The target is YoeB, a putative mRNA interferase from the Bacteroidota/Chlorobiota group. The site is a mostly helical surface bordered by strand residues, where charged side chains lie close to hydrophobic ones. The binder is a nanobody (VHH) that reaches it with three loops, CDR1, CDR2 and CDR3.

Target sequence: MYEVIPTKQALEDIESFRRAGDKASLKKIYALIEELYEHPYTGTGKPEPLKDNWSGYWSRRINKKDRLIYAVEEERVIVTVVQAKEHYGDK

Starting nanobody: AVQLQASGGGFVQPGGSLRLSCAASGFTGRLLVMGWFRQAPGKEREFVSYIQWWSGTAYYEDSVKGRFTISRDNSKNTVYLQMNSLRAEDTATYYCAAEIYDTVTGDIYDYWGQGTQVTVSS

The two are predicted to dock like this:
């Protein structure tokens, strides 16, 4: 069983769904996180490895727009959730 | 059944301190958020503070920031609210609340404890 930990960005993304009242996305996020504890490479949300600037990361679909992005450190048995919302252009 | 057991209320003079605690039990799944709301007579229930369970990150309503500190004990599923520099306007019934992801149903539910009275008066 993996340890699953969030980055600050991931927490902020999750809080934004909570503030917006988006219960459906929150439910999906936590359902995905439950899967990451046991099987980070398989399950719902179309798990797939990312490429280019995100090489070494994986994604799962949260909704039509947003993805859960995470990295798996097999040696440490840790999954780090990096973000949970699509971030367009504006910083 | 899910239970939120709150305690620590009381009567205190202005400038005094109280520590509230609330233990969550009887759930299947993950605590997401625990926190505190309060309601004074004739007023609507208002947010006080919550803590994101996963990280321990705390959030505060502006009027209590710097005076109240929320914390948690992960091993006991317990949230605490340390209330310092209490004022008459802090008098209210304080309610513990939790947001829990239920791994059996796949849903997120909000739960409320019974209130605990905090009275700040000379």

Residues are numbered sequentially along each chain, not by an antibody scheme. Each round makes one or two replacements in the template, the best design so far, which at first is the starting nanobody. All structures and binding effects here are computed estimates that only experiments could confirm.

## Round 1: D107W

Q: D107 in CDR3 lies against target K27 and forms a salt bridge with it. With D107W, is predicted binding increased, decreased or unchanged?

A: Decreased. The tryptophan only grazes K27, so its bulk probably offers little in return for the lost charge pair.

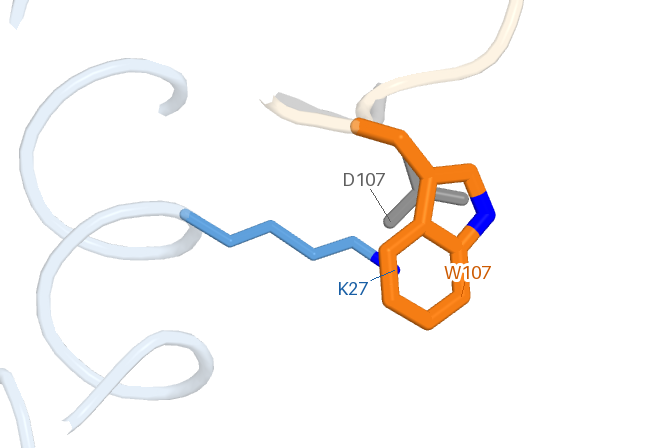
D107W beside target K27, with the old side chain gray, the new one orange and target residues blue. Here and below, any dashes link polar atoms that lie close in one sampled model; the discussion ignores those that don't recur across predictions.

## Round 2: R30Y+V33I

Q: In CDR1, R30 rests on target E34 and Y37, forming a salt bridge to E34, while V33 just brushes target R18. Does R30Y+V33I improve predicted binding?

A: No, it makes it much worse, and the complex cannot be modelled with confidence. Losing the salt bridge is a plausible cause, though the bulkier isoleucine could also contribute.

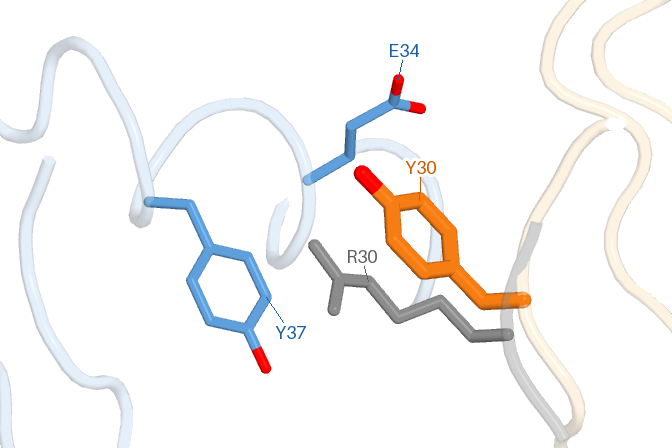
R30Y with target E34 and Y37.

## Round 3: R30S+Y50M

Q: Binder R30 pairs with target E34, and Y50 in CDR2 leans on and hydrogen-bonds to target E15. What's the verdict on R30S+Y50M?

A: Unfavorable: far weaker predicted binding, with no reliable placement on the target. Serine has no charge and methionine no hydroxyl, so two polar anchors are presumably lost, at costs that cannot be separated.

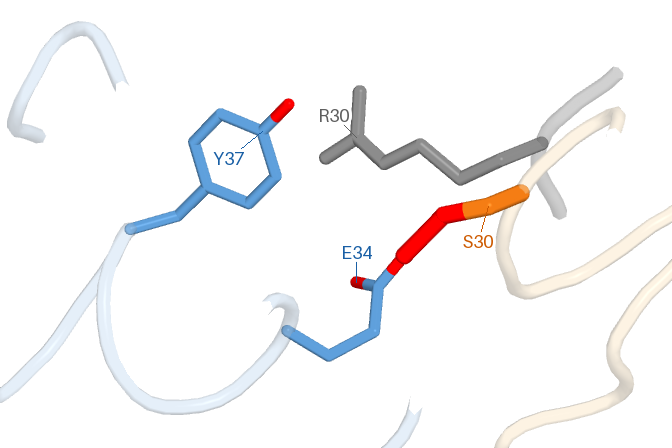
R30S with target E34 and Y37.

## Round 4: R30M+Y101N

Q: Binder R30 touches target E34 and Y37, while Y101 in CDR3 touches target Y30 and E34. Would R30M+Y101N be expected to raise or lower binding relative to the template?

A: Lower it, most likely by a lot. The bound arrangement becomes uncertain. Methionine keeps much of arginine's length without its charge, and asparagine gives up an aromatic ring; either could matter.

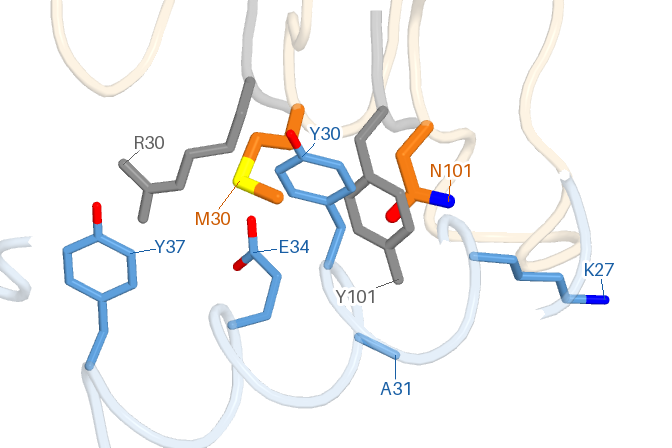
R30M+Y101N among target K27, Y30, A31, E34 and Y37.

## Round 5: W54M+T103S

Q: W54 in CDR2 nestles among target V4, I5, P6, I14 and I33 and hydrogen-bonds to the V4 backbone. T103 in CDR3 touches target E34. Were the binder to carry W54M+T103S, how would it fare?

A: Likely much worse than the template. Both side chains shrink, which may loosen the fit, but no dependable structure emerges and neither replacement can be blamed individually.

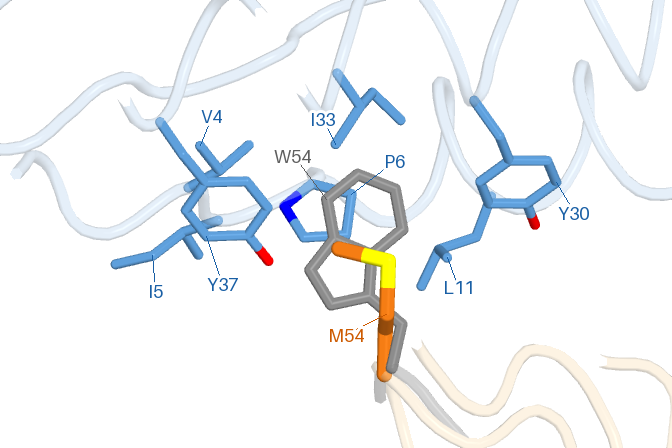
W54M with target V4, I5, P6, L11, Y30, I33 and Y37.

## Round 6: R30I

Q: R30I changes only the CDR1 arginine that meets target E34 and Y37. Does computed binding increase, decrease or stay unchanged?

A: It decreases sharply, leaving the nanobody's position in doubt. This isolates position 30: a short, branched hydrocarbon apparently cannot replace a long side chain that carries positive charge to E34.

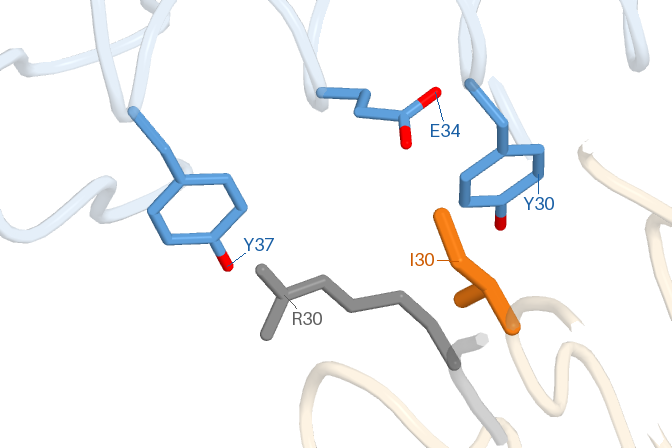
R30I with target Y30, E34 and Y37.

## Round 7: Y101F+I108T

Q: In CDR3, Y101 contacts target Y30 and E34, and I108 sits against target L26 and K27. Is Y101F+I108T predicted to improve binding?

A: No, it comes out far worse, without a trustworthy model of the complex. The cause could be the missing tyrosine hydroxyl, the smaller and more polar threonine, or both.

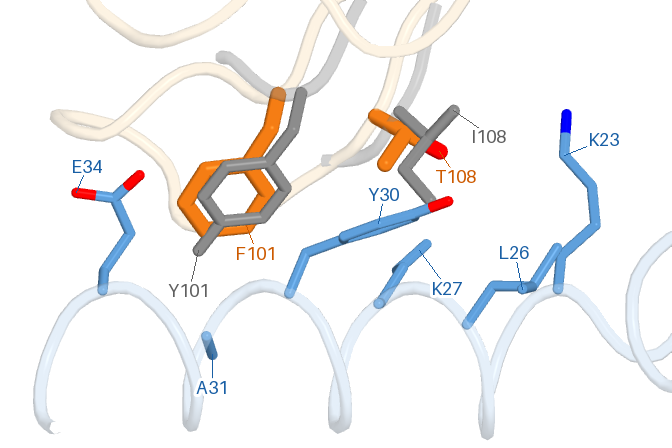
Y101F+I108T among target K23, L26, K27, Y30, A31 and E34.

## Round 8: W54Y

Q: Binder W54 covers the hydrophobic patch around target P6, I14 and I33. What's the binding verdict on W54Y?

A: Unfavorable: weaker predicted binding. The model is too uncertain to show new contacts, but tyrosine's single rigid ring and polar tip may suit this patch poorly.

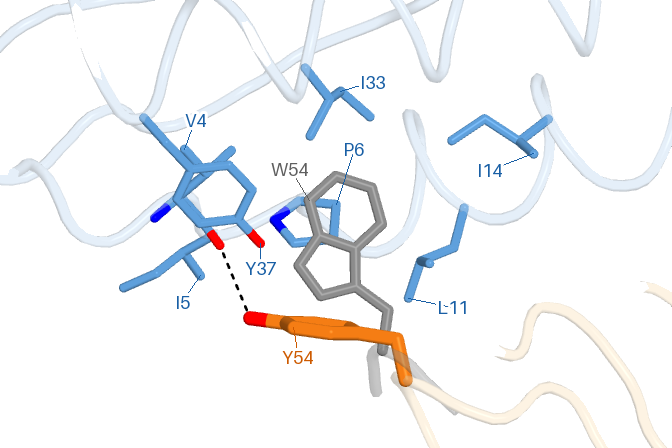
W54Y with target V4, I5, P6, L11, I14, I33 and Y37.

## Round 9: W54Y+E99N

Q: Binder W54 occupies that same patch, and E99 in CDR3 forms a salt bridge with target R18. Should we expect W54Y+E99N to raise or lower binding?

A: Lower it greatly, most likely, and no clear binding geometry appears. The drop exceeds that of W54Y alone, suggesting that the short asparagine adds a cost in this pairing.

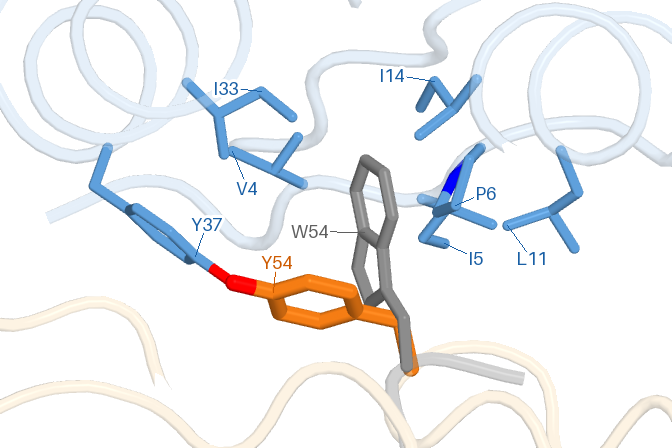
The W54Y replacement near target V4, I5, P6, L11, I14, I33 and Y37.

## Round 10: W54F

Q: Besides its hydrophobic contacts, binder W54 hydrogen-bonds to the backbone of target V4. How would a binder carrying W54F fare?

A: Likely worse than the template, again with its placement unresolved. Phenylalanine has no hydroxyl, so tyrosine's polarity is probably not the whole problem. Being aromatic does not seem to be enough here.

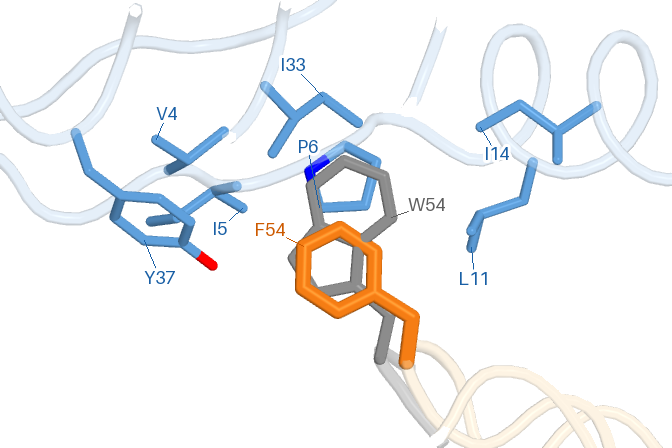
W54F with target V4, I5, P6, L11, I14, I33 and Y37.

## Round 11: T103H

Q: T103 in CDR3 rests against target E34. Does T103H leave modelled binding increased, decreased or unchanged?

A: Decreased. Histidine keeps the contact and even adds a hydrogen bond to E34, so the contacts do not explain the loss. The starting nanobody remains the template.

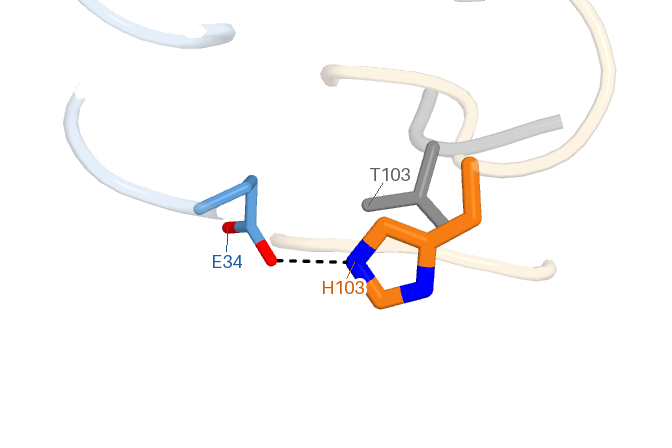
T103H beside target E34.

## Round 12: L32I+S55L

Q: L32 in CDR1 lies on target Y30, and S55 in CDR2 on target L11. Does L32I+S55L improve predicted binding?

A: Yes, by a wide margin, and both replacements enter the template. I32 still meets Y30, while L55 reaches target P6 as well as L11. Binder W54 also gains contact with L11, though binder Y59 loses touch with target E15. Fuller hydrophobic packing may explain the gain, but neither replacement can take sole credit.

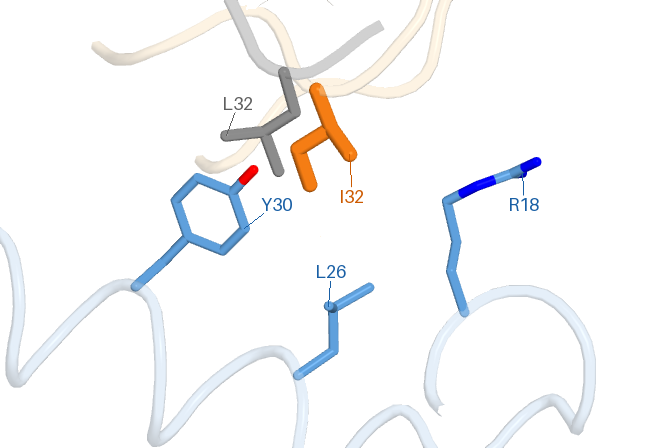
L32I with target R18, L26 and Y30.

## Round 13: W54Y+D110Q

Q: Binder W54 now spans target V4, I5, P6, L11, I14 and I33, and D110 in CDR3 makes a salt bridge with target K23. What's the verdict on W54Y+D110Q?

A: Unfavorable: much weaker computed binding. The tyrosine retains only P6 and loses the hydrogen bond to V4, while Q110 finds no lasting partner. Both losses probably contribute.

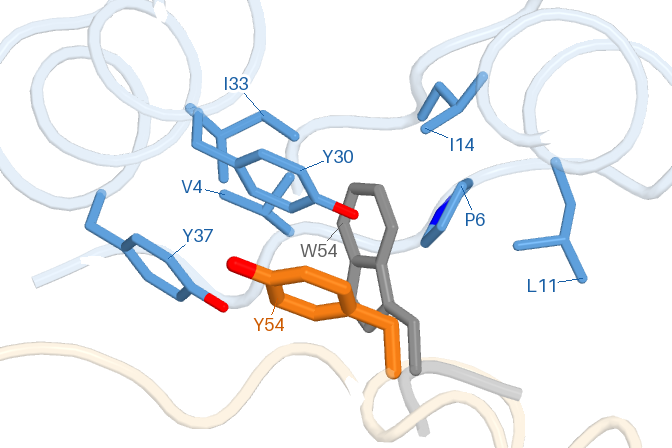
W54Y with target V4, P6, L11, I14, Y30, I33 and Y37.

## Round 14: G106L

Q: G106 in CDR3 hardly reaches target K27. Would G106L be expected to raise or lower binding?

A: Lower it, most likely. Leucine also only skims K27, so the contacts give no explanation. Perhaps the loop needs glycine's backbone freedom.

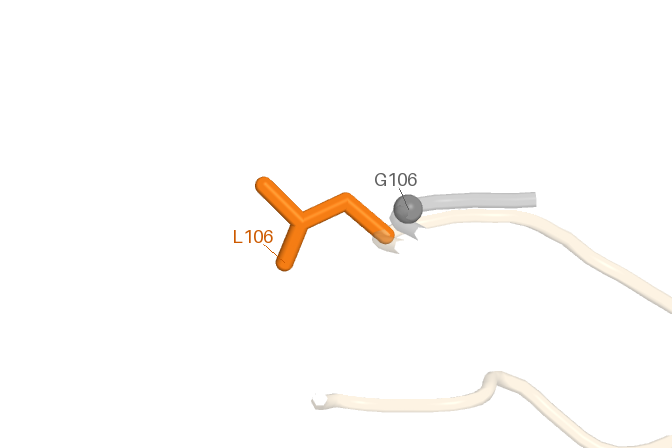
G106L, with no target residue near enough to draw.

## Round 15: L55T

Q: L55 in CDR2 sits against target P6 and L11. Were the binder to carry L55T, how would it compare?

A: Likely worse than the template. Threonine touches the same residues, but binder W54 loses its contact with L11. A side chain that branches next to the backbone may unsettle its neighbor.

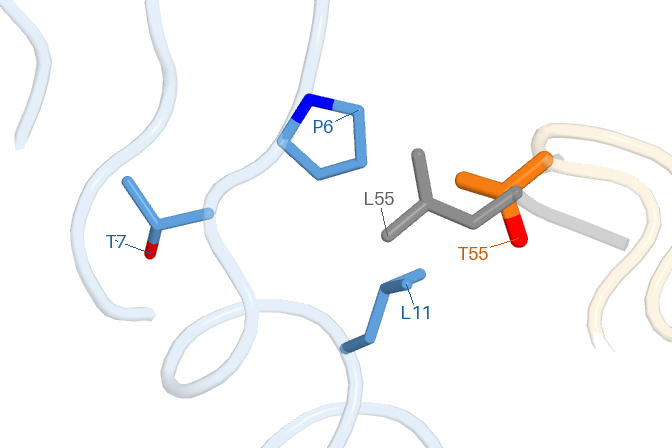
L55T with target P6, T7 and L11.

## Round 16: E99Q

Q: Binder E99 presses against target R18 and forms a salt bridge with it. With E99Q, is predicted binding increased, decreased or unchanged?

A: Increased, and Q99 joins the template. Glutamine stays against R18 without the salt bridge, so the contacts alone do not explain the gain. A neutral amide may be cheaper to withdraw from water, and unlike the asparagine of round 9, it preserves glutamate's reach.

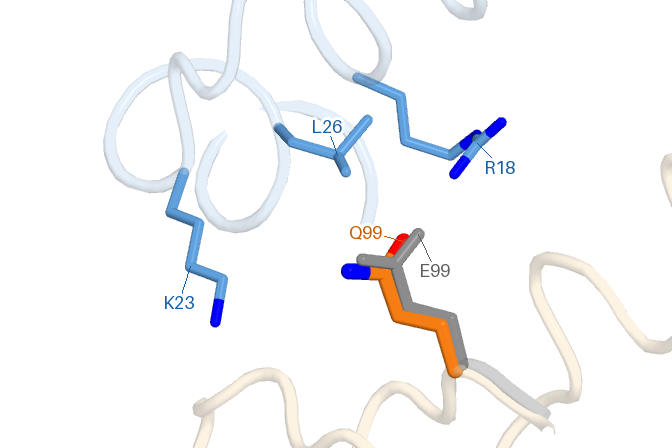
E99Q with target R18, K23 and L26.

## Round 17: I32T+Y101F

Q: Binder I32 touches target Y30, and binder Y101 now lies on target Y30 and A31. Is I32T+Y101F expected to improve binding?

A: No, the prediction worsens. Those contacts survive, F101 adds target K27, and some others form elsewhere. However, binder Y50 loses its hydrogen bond and packing with target R18, and binder W54 parts from target L11. These losses may outweigh the gains, though which replacement drives them is unclear.

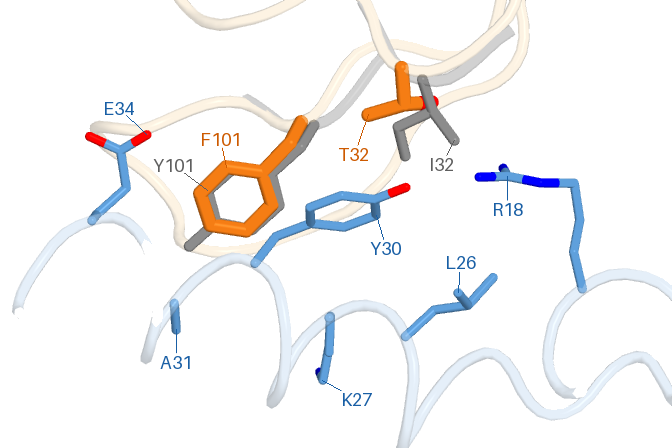
I32T+Y101F among target R18, L26, K27, Y30, A31 and E34.

## Round 18: W54M

Q: In the template, W54 hydrogen-bonds to the target V4 backbone and covers the surrounding patch, including L11. What's the binding verdict on W54M?

A: Indifferent: no real predicted change, so the template keeps W54. Methionine gives up target V4 and I5 but holds P6, L11, I14 and I33 and adds Y30. Its flexible chain may adapt where rigid single rings cannot. Round 5 used a different template, so this does not pin that loss on T103S.

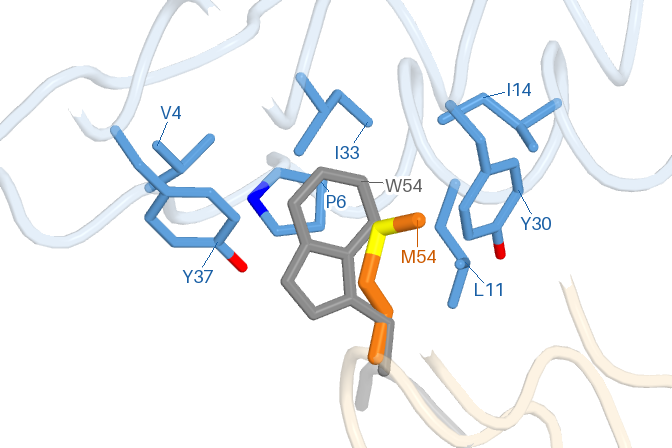
W54M with target V4, P6, L11, I14, Y30, I33 and Y37.

## Round 19: L55G

Q: L55G removes the CDR2 side chain that touches target P6 and L11. Would it be expected to raise or lower binding relative to the template?

A: Raise it, most likely, and G55 is kept. Glycine scarcely meets L11, but binder Q52 now hydrogen-bonds to that residue's backbone, binder W54 reaches target V81, and binder R30 adds target Y30. Glycine may let the loop settle more snugly than either leucine or threonine allows.

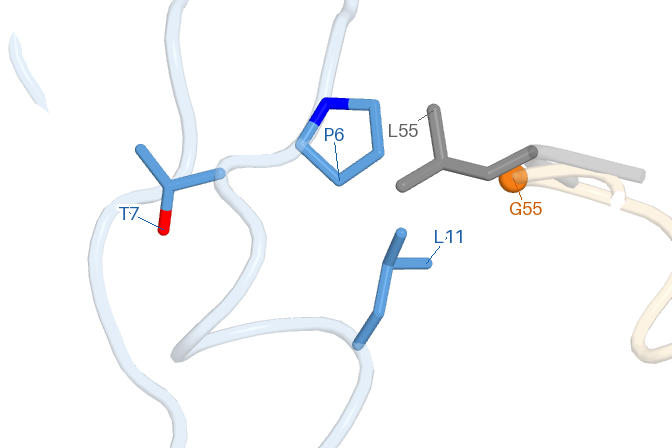
L55G with target P6, T7 and L11.

## What YoeB wants from a binder

The best design overall carries L32I+S55G+E99Q relative to the start. It is predicted to bind far better, and its interface is modelled with confidence.

Final nanobody: AVQLQASGGGFVQPGGSLRLSCAASGFTGRLIVMGWFRQAPGKEREFVSYIQWWGGTAYYEDSVKGRFTISRDNSKNTVYLQMNSLRAEDTATYYCAAQIYDTVTGDIYDYWGQGTQVTVSS

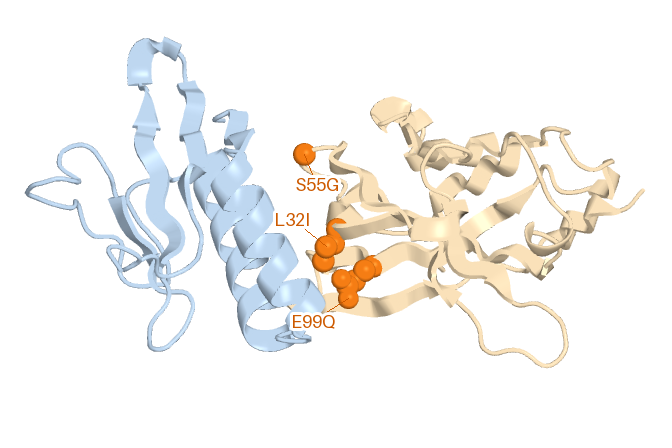
The final complex, with the target pale blue, the binder pale orange and side chains that differ from the start as orange spheres.

The predictions favor a hydrophobic side chain at binder position 54 that fits the patch around target P6, L11, I14 and I33. Tryptophan does this while bonding to the target V4 backbone, and methionine matches it in one template, whereas tyrosine and phenylalanine fall short. Next door at 55, glycine does better than leucine, and threonine worse. Target Y30 is best served, among the combinations tried, by isoleucine at binder position 32 and tyrosine at 101.

Around this core, the predictions favor selected charge pairs: binder R30 with target E34, and binder D107 with target K27. Every variant lacking R30 fares far worse. Opposite target R18, however, neutral glutamine at 99 is preferred to glutamate. Binder Y50, which hydrogen-bonds to target E15, R18 and R19 in the final model, looks worth keeping, as do the binder's hydrophobic I108 and acidic D110, although each is changed only alongside another residue.

The predictions argue against added bulk at CDR3 positions 103, 106 and 107. They also caution against judging a replacement by its own contacts, since a design can gain a hydrogen bond and fare worse, or shed a side chain and fare better.